# A minibinder against UPF0145 protein CMA63_01400

The starting design is a 78-residue minibinder directed at the UPF0145 protein CMA63_01400. All structures and effects described here are computed, and none rests on a binding measurement.

Target sequence: MQPALNLMFSNTETIPGTTIVKSMGVVTGSTVRAKNVFKDIGAGLKNIVGGELKAYTELLQESRNEALYRMLSEAQSRGANAVVNVRFATSSVAGGASELLAYGTAVTVQ

Starting binder: PGWVLMVDPDPKFSQEDAEIVLLILQDIFEEYGYDEFDKKAKLAEELGFYVALEPVDSKEEAIEVAQKYTELFKKLKQ

Here is the predicted structure of the unmutated complex.
């Protein structure tokens, strides 16, 4: 069981109710466990219009949470208490497996 | 050489929606290649998502490119 990290994070530029007082730059986390979770790829895109995206969210949580945890660990090691502008990307480089990348800006808020 | 894929949503969708579209498009690209990816990326764009697939030589470059596209997508939504 991994220890809990006490950091706030958001996909927005700010954490509501707080003020950014310091920036420590970009932090990232990645996992190679982002596997093909959609066997019926065509139906997946059409389900966006039908409002079924939430059914897929639970299937993605493990890899998403791992990448986030690793990003938050890096932010904590820099002395941050929050990460803003959180986004995900996928990539493959230099003969490596495909990765899910979480990234954002580590900050201190008050 | 490698690649990086980014997806951001139109305001009517959440970031979580974009994360799902990201993984769907990744699977398409890996399993069926660029031509099928391009068709599905255009469909995603019609649905309300911003999509970019870029070549990169390193993980550091992938992060830099991803950050650049995050800012570009923000400007396109304005």
């Amino acid at each position: 069981m991994q220890p809990a990290l006490n950091l706030m994070f958001s996909n927005t530029e700010t954490i509501p109710g707080t003020t950014i007082v310091k920036s420590m730059g970009v932090v990232t986390g990645s996992t190679v466990r982002a596997k093909n979770v959609f066997k019926d790829i065509g139906a997946g895109l059409k389900n966006i219009v039908g409002g079924e995206l939430k059914a897929y969210t639970e299937l993605l949580q493990e890899s998403r949470n791992e990448a986030l945890y690793r990003m938050l660990s890096e932010a904590q090691s820099r002395g941050a208490n929050a990460v803003v502008n959180v986004r995900f990307a996928t990539s493959s480089v230099a003969g490596g497996a495909s990765e899910l990348l979480a990234y954002g800006t580590a900050v201190t808020v008050q | 050489p490698g690649w990086v894929l980014m997806v951001d949503p139109d305001p009517k969708f959440s970031q979580e929606d974009a994360e799902i579209v990201l993984l769907i498009l990744q699977d398409i690209f890996e399993e069926y290649g660029y031509d099928e990816f391009d068709k599905k990326a255009k469909l995603a764009e019609e649905l309300g998502f911003y999509v970019a697939l870029e070549p990169v030589d390193s993980k550091e470059e992938a992060i830099e490119v991803a950050q650049k596209y995050t800012e570009l997508f923000k400007k396109l939504k304005q």

The binder's first strand pairs with the target's strand at Thr90 and Ser92. Its first helix lies against target Ile41, Leu45, Leu53, Leu60 and Phe88, its second touches target Leu45, and its third crosses the target's sheet near Thr28 and Tyr103. Each variant is compared with the parent sequence, the best design up to that point.

## D17E/K40Q

Binder Asp17 grazes target Leu53, and Lys40 rests on target Leu45. With these mutations the modelled interaction gets stronger, and the variant becomes the parent sequence. Glu17 packs against Leu53, probably through its extra methylene, while Gln40 reaches both Ile41 and Leu45 of the target. Either could supply the gain.

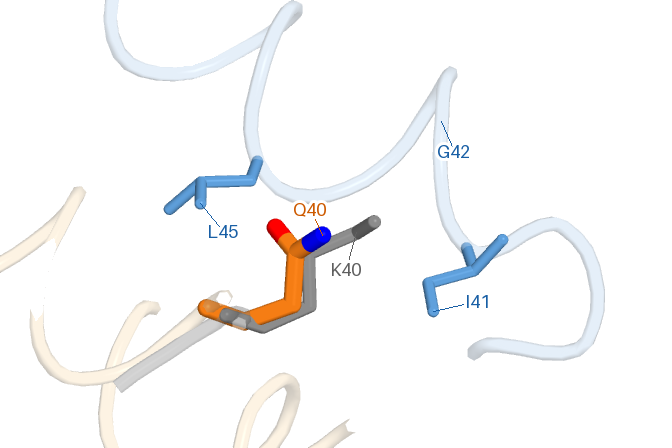
K40Q beside target Ile41 and Leu45, with the old side chain gray, the new one orange and target residues blue. Only one of the repeated predictions is pictured each time, with dashes for its possible hydrogen bonds; the description keeps to bonds found in a majority of the models.

## W3F/I24S

Binder Trp3 pairs through its backbone with target Ser92, while Ile24 contacts target Phe38, Gly44 and Ile48. The modelled interaction is essentially unchanged, so the parent sequence stays. Phe3 keeps the backbone bond and Ser24 retains only Phe38, suggesting that position 24 can spare some bulk.

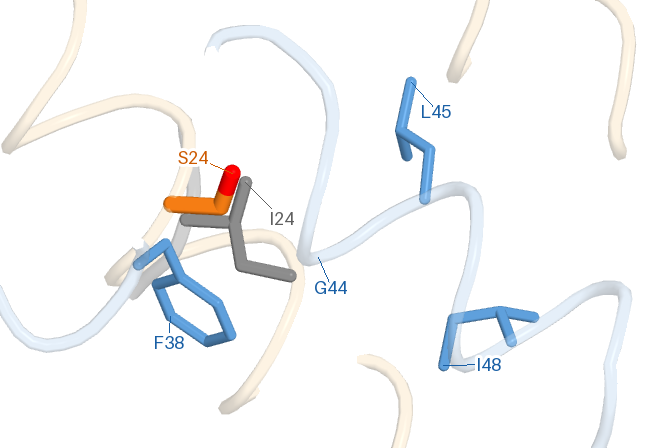
I24S with target Phe38, Gly44 and Ile48.

## L22F/A62G

Binder Leu22 sits on target Phe88, Ala89 and Thr90, and Ala62 skims target Ser91. The modelled interaction gets much weaker, with no reliable placement of the binder. An aromatic ring may be too large against this strand, though glycine could also loosen the binder's third helix.

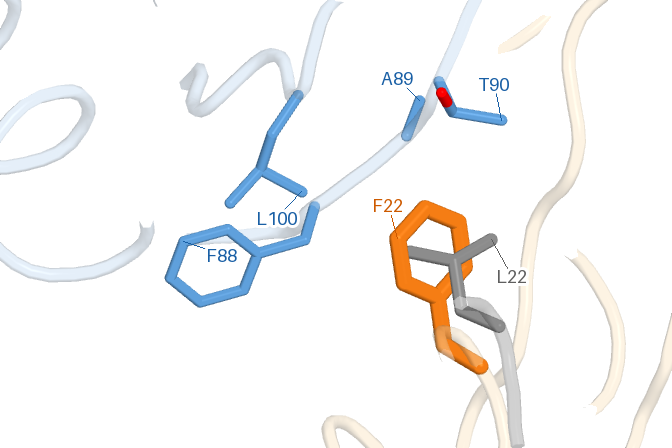
L22F with target Phe88, Ala89 and Thr90.

## M6I/D8Y/I24M/K59E

Binder Met6 brushes target Ala89, and Ile24 touches target Phe38, Gly44 and Ile48. Asp8 and Lys59 form salt bridges with target Arg87 and Glu99, respectively. This variant has a far weaker modelled interaction and no dependable pose. Removing both ion pairs, and putting like charges together at one, is a plausible cause.

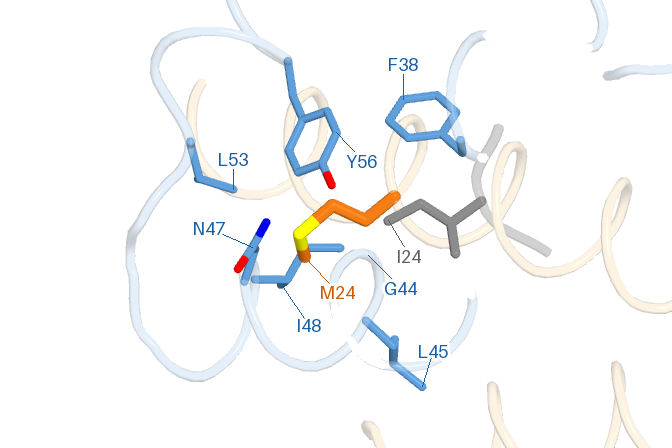
I24M, laid onto the earlier design's pose, near target Phe38, Gly44 and Ile48.

## W3F/L5F/I24S/D27S

Binder Trp3 and Leu5 provide the strand pairing, Ile24 contacts target Phe38, Gly44 and Ile48, and Asp27 binds target Arg33 and the Phe38 backbone. The modelled interaction weakens sharply. The pairing survives, and Ser27 hydrogen-bonds to target Arg33 and Asn36 without a salt bridge. Since W3F/I24S was neutral, suspicion falls on L5F, D27S or their combination with that pair.

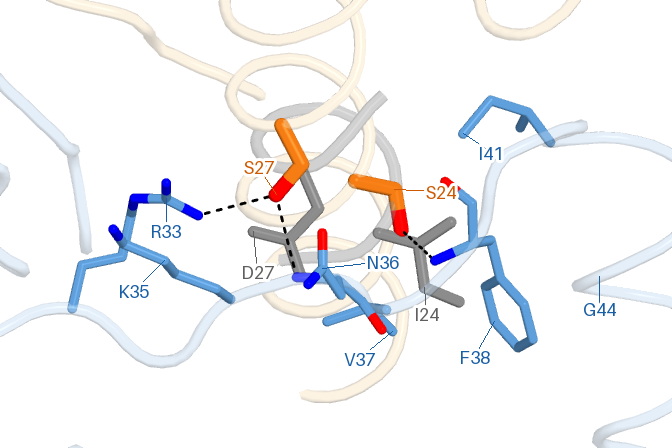
D27S and I24S with target Arg33, Asn36 and Phe38.

## E16Y/I24V/V56T/A66L

Binder Glu16 lies on target Leu60, Ile24 on the Phe38 patch and Ala66 on Tyr103, while Val56 hardly meets target Val93. A weaker modelled interaction results. Tyr16 shifts to target Leu53 and Thr57, Val24 keeps hydrophobic partners, and Leu66 stays on Tyr103 without the backbone hydrogen bond. The binder also loses contacts with target Ile41, but no single cause stands out.

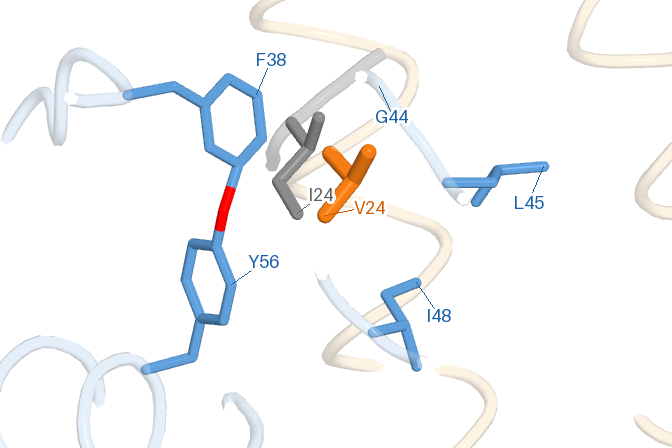
I24V among target Phe38, Leu45, Ile48 and Tyr56.

## L22F/K74R

Binder Leu22 covers target Phe88 to Thr90, and Lys74 pairs with target Glu13 close to Arg87. The modelled interaction becomes far weaker, and no convincing complex emerges. L22F has now had this result with two different partners, which points to crowding at position 22 without isolating it.

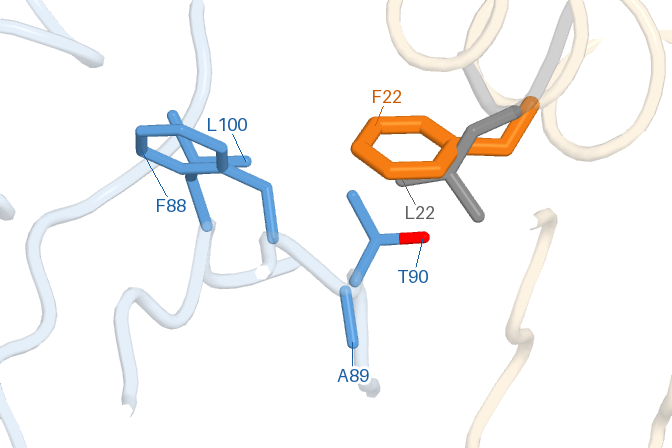
L22F against target Phe88, Thr90 and Leu100.

## L5M/E16N/E30R/Q40R

Binder Leu5 pairs with target Thr90, Glu16 touches Leu60, Glu30 hydrogen-bonds to Ser98, and Gln40 spans Ile41 and Leu45. Here the modelled interaction gets weaker. Met5 and Asn16 keep the old contacts, but Arg40 loses Ile41. Arg30 brings positive charge near target Arg33, and that repulsion may outweigh the hydrogen bonds it makes.

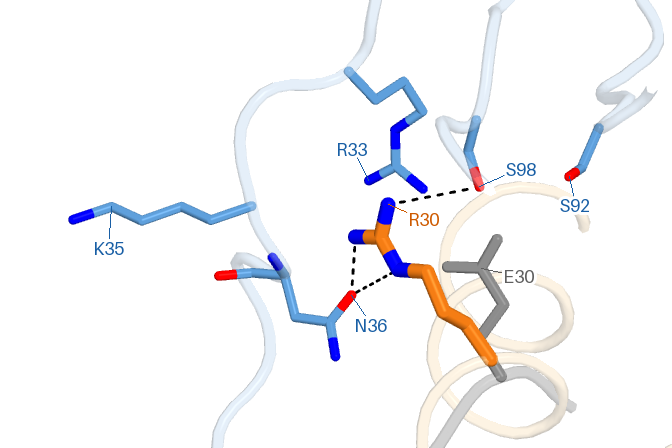
E30R near target Arg33, Asn36 and Ser98.

## I20D/V21L/L23F/I63K

Binder Ile20 nestles among target Ile48, Leu53, Tyr56 and Leu60. Val21 touches target Ile48, Leu23 meets Arg33 and Phe38, and Ile63 meets Thr28. The modelled interaction is much weaker. Asp20 trades its hydrophobic partners for target Thr57, Phe23 moves toward Tyr56 and Leu60, and Leu21 and Lys63 each add a contact. A carboxylate facing a nonpolar patch is a likely liability.

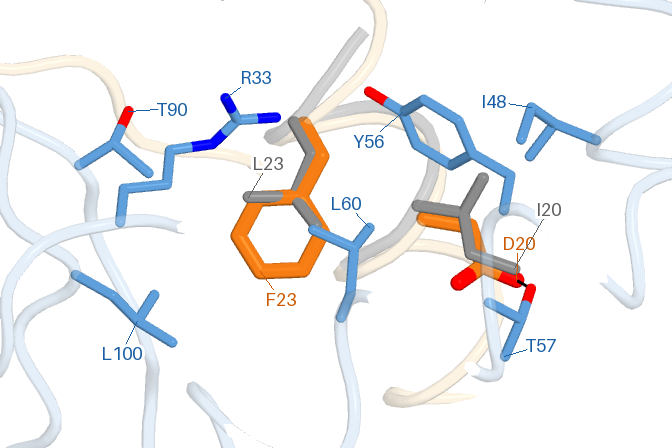
L23F and I20D with target Tyr56, Thr57 and Leu60.

## G2E/I20V/Y32W/A62N

Binder Ile20 occupies that same patch and Tyr32 leans on target Ile41, whereas Gly2 and Ala62 only skirt the target's strand. The modelled interaction weakens greatly, leaving the binder's position uncertain. Valine may underfill the patch, but these mutations cannot be separated.

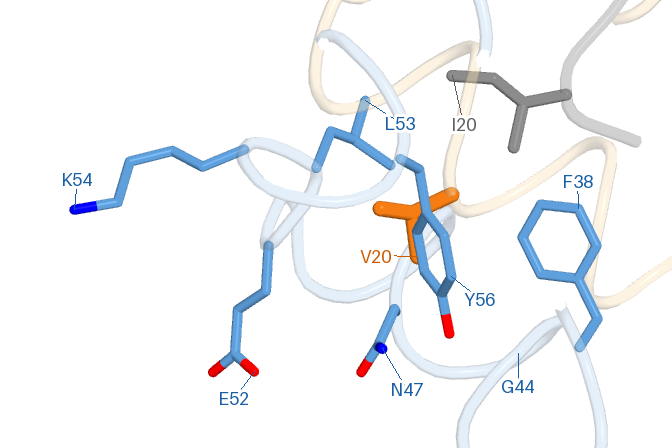
I20V, laid onto the earlier design's pose, near target Phe38, Leu53 and Tyr56.

## D27E/L43E

Binder Asp27 engages target Arg33 and Phe38, and Leu43 touches target Leu45. The modelled interaction strengthens, making this the new parent sequence. Glu27 gives up those partners for target Ile41, and Glu43 sits loosely by target Leu45 and Lys46. Elsewhere, binder Phe13 gains target Val49. Attraction to Lys46 might help, but the contacts do not clearly explain the gain.

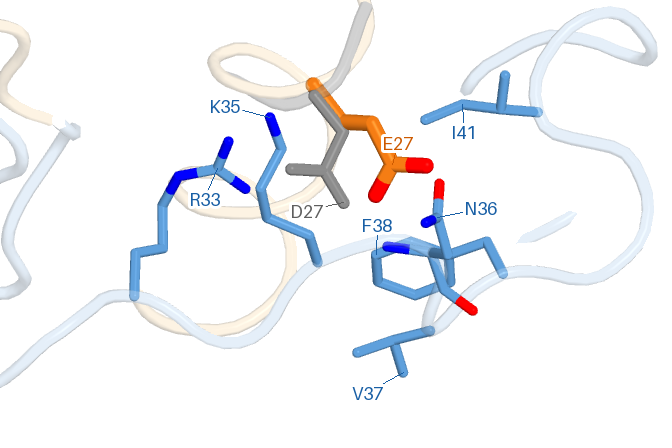
D27E with target Arg33, Phe38 and Ile41.

## L23P/L47P

Binder Leu23 contacts target Arg33, Phe38 and Leu60, and Leu47 contacts target Lys46 and Val49. The modelled interaction gets far weaker, and the binder finds no credible pose. Proline lacks the amide hydrogen that a helix needs, so both helices are probably distorted.

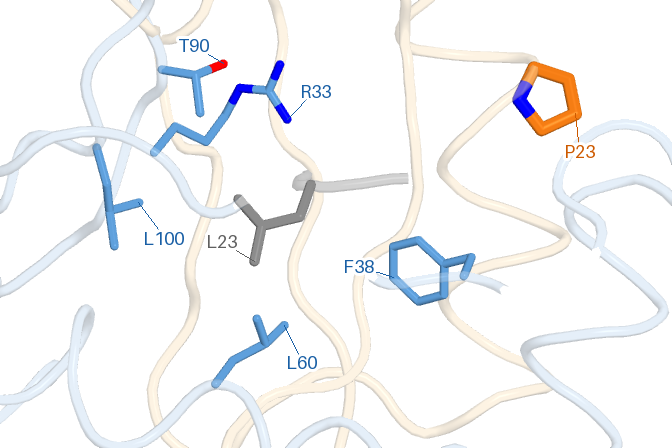
L23P, laid onto the earlier design's pose, near target Arg33, Phe38 and Leu60.

## F13D/Q15I

Binder Phe13 rests on target Val49, and Gln15 on target Asn11. The pair weakens the modelled interaction. Ile15 still meets Asn11, but Asp13 has no lasting partner, and binder Ile20 loses target Tyr56 and Leu60. Reduced hydrophobic cover is a reasonable explanation.

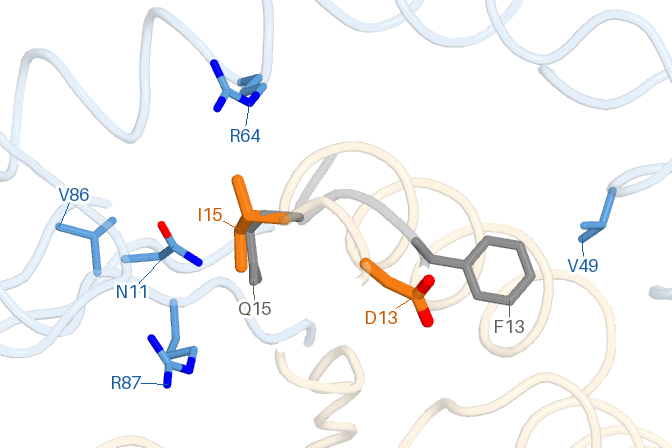
Q15I and F13D with target Asn11 and Val49.

## L22A/S58D

Binder Leu22 packs against target Phe88, Ala89 and Thr90, while Ser58 just reaches target Val93. A much weaker modelled interaction follows. Asp58 remains peripheral, and Ala22 makes only slight contact with Thr90. Taken with the phenylalanine variants, this suggests that the site prefers a side chain of leucine's size.

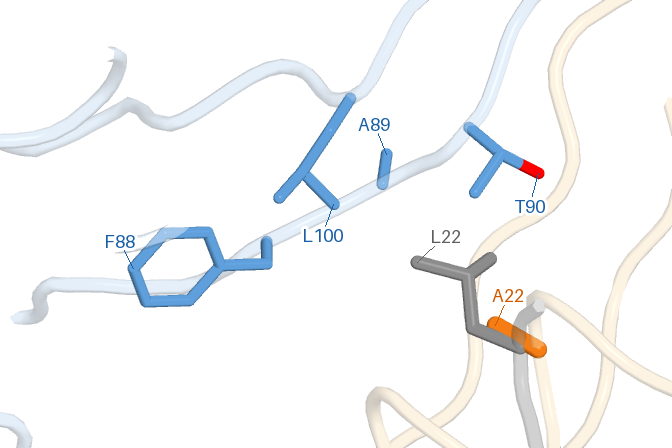
L22A with target Phe88, Ala89 and Thr90.

## Q26D/E27D/E30Q/T70D

Binder Gln26 touches target Arg33 and Thr90, Glu27 touches Ile41, and Glu30 binds Arg33 and Ser98. Binder Thr70 hydrogen-bonds to target Tyr103. The modelled interaction gets stronger, and all four mutations enter the parent sequence.

Asp26 and the restored Asp27 both form salt bridges with Arg33, while neutral Gln30 rests on Ser98. Asp26 also hydrogen-bonds to target Thr90 and Ser98, Asp27 to the backbone of target Val37 and Phe38, and Asp70 to Tyr103. This denser polar network probably helps, although no mutation can be credited alone.

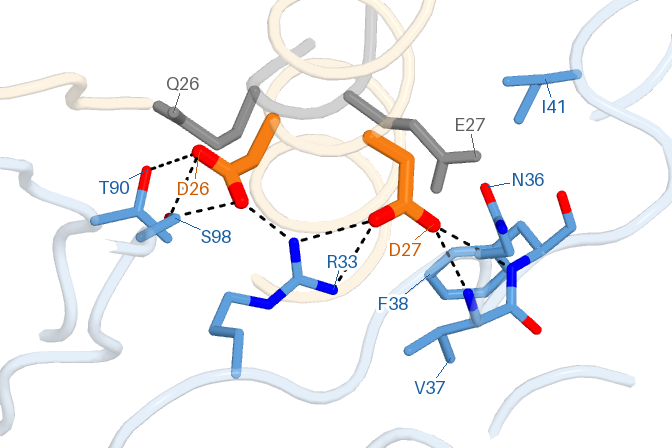
E27D and Q26D with target Arg33, Val37, Phe38, Thr90 and Ser98.

## V4S/E19Y/D26G/K74R

Binder Val4 lies on target Ser91. Glu19, Asp26 and Lys74 form salt bridges with target Arg64, Arg33 and Glu13, respectively. The modelled interaction gets markedly weaker. Ser4 and Gly26 scarcely touch the target, Tyr19 replaces its ion pair with broader packing, and Arg74 keeps Glu13 but approaches target Arg87. Glycine may cost both polar contacts and helix stability.

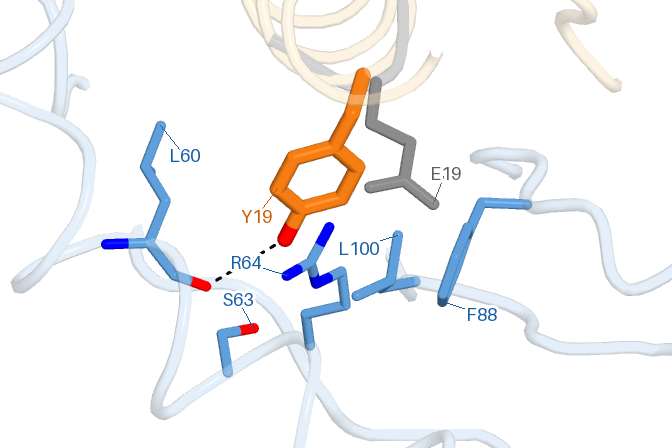
E19Y with target Leu60, Arg64 and Phe88.

## E19L/I24V/D26S/L47I

Binder Glu19 and Asp26 pair with target Arg64 and Arg33. Binder Ile24 touches target Phe38, Leu45 and Ile48, and Leu47 touches Lys46 and Val49. The modelled interaction holds about level, and the parent sequence is retained. Leu19 packs on Arg64 and Phe88, Ser26 still hydrogen-bonds to target Thr90, and Val24 and Ile47 keep the old partners. Neither lost salt bridge appears indispensable in this combination.

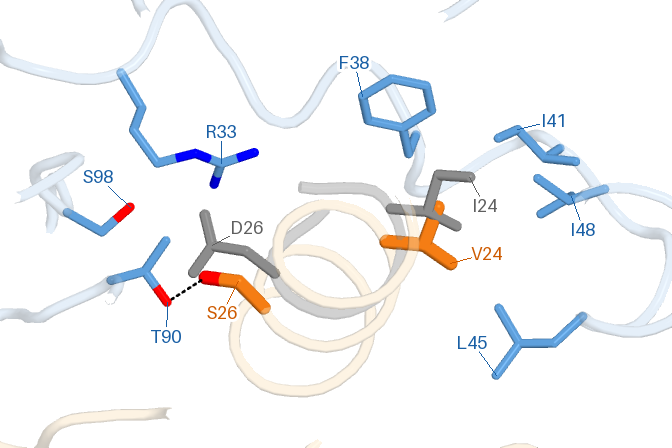
I24V and D26S with target Arg33, Phe38, Ile48 and Thr90.

## E16I/D57S

Binder Glu16 lies against target Leu60, and Asp57 grazes target Val93. Little changes in the modelled interaction, and the variant is not adopted. Ile16 and Ser57 make the same contacts, so the two acidic groups seem to add little.

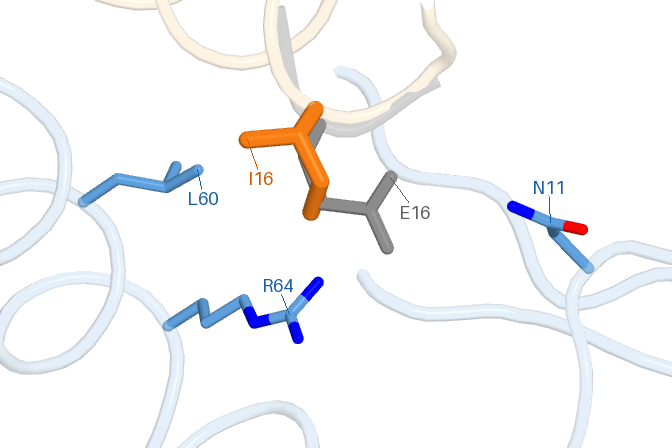
E16I with target Leu60 and Arg64.

## The final design

The best design is the Q26D/E27D/E30Q/T70D variant. It differs from the start by D17E/Q26D/E30Q/K40Q/L43E/T70D, with position 27 back at aspartate. Its modelled interaction is much stronger than the starting one, and its interface is predicted with confidence.

Final binder: PGWVLMVDPDPKFSQEEAEIVLLILDDIFQEYGYDEFDKQAKEAEELGFYVALEPVDSKEEAIEVAQKYDELFKKLKQ

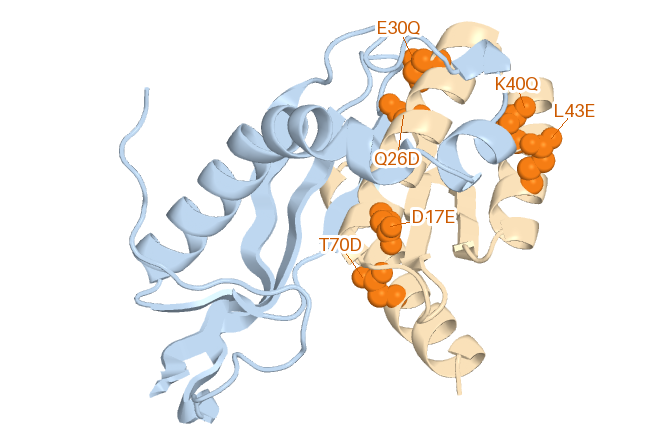
The final complex, with the target pale blue, the binder pale orange and side chains that differ from the start as orange spheres.

## What this target asks of a binder

The predictions favor a binder that pairs positions 3 and 5 with target Ser92 and Thr90 and lays an unbroken helix alongside. That helix does best with leucine at 22 against target Phe88 to Thr90, isoleucine at 20 against Leu53, Tyr56 and Leu60, and leucine at 23 by Phe38. Phenylalanine at 13 suits target Val49, while positions 16 and 24 allow more variety.

Around this core, the predictions favor aspartates at 26 and 27 facing target Arg33, although serine at 26 and glutamate at 27 can be accommodated. The best design also keeps binder Asp8, Lys59 and Lys74 opposite target Arg87, Glu99 and Glu13. The predictions, all from combined mutations, argue against a much larger or smaller residue at 22, charge at 20, positive charge near target Arg33, and proline or glycine within the contacting helices.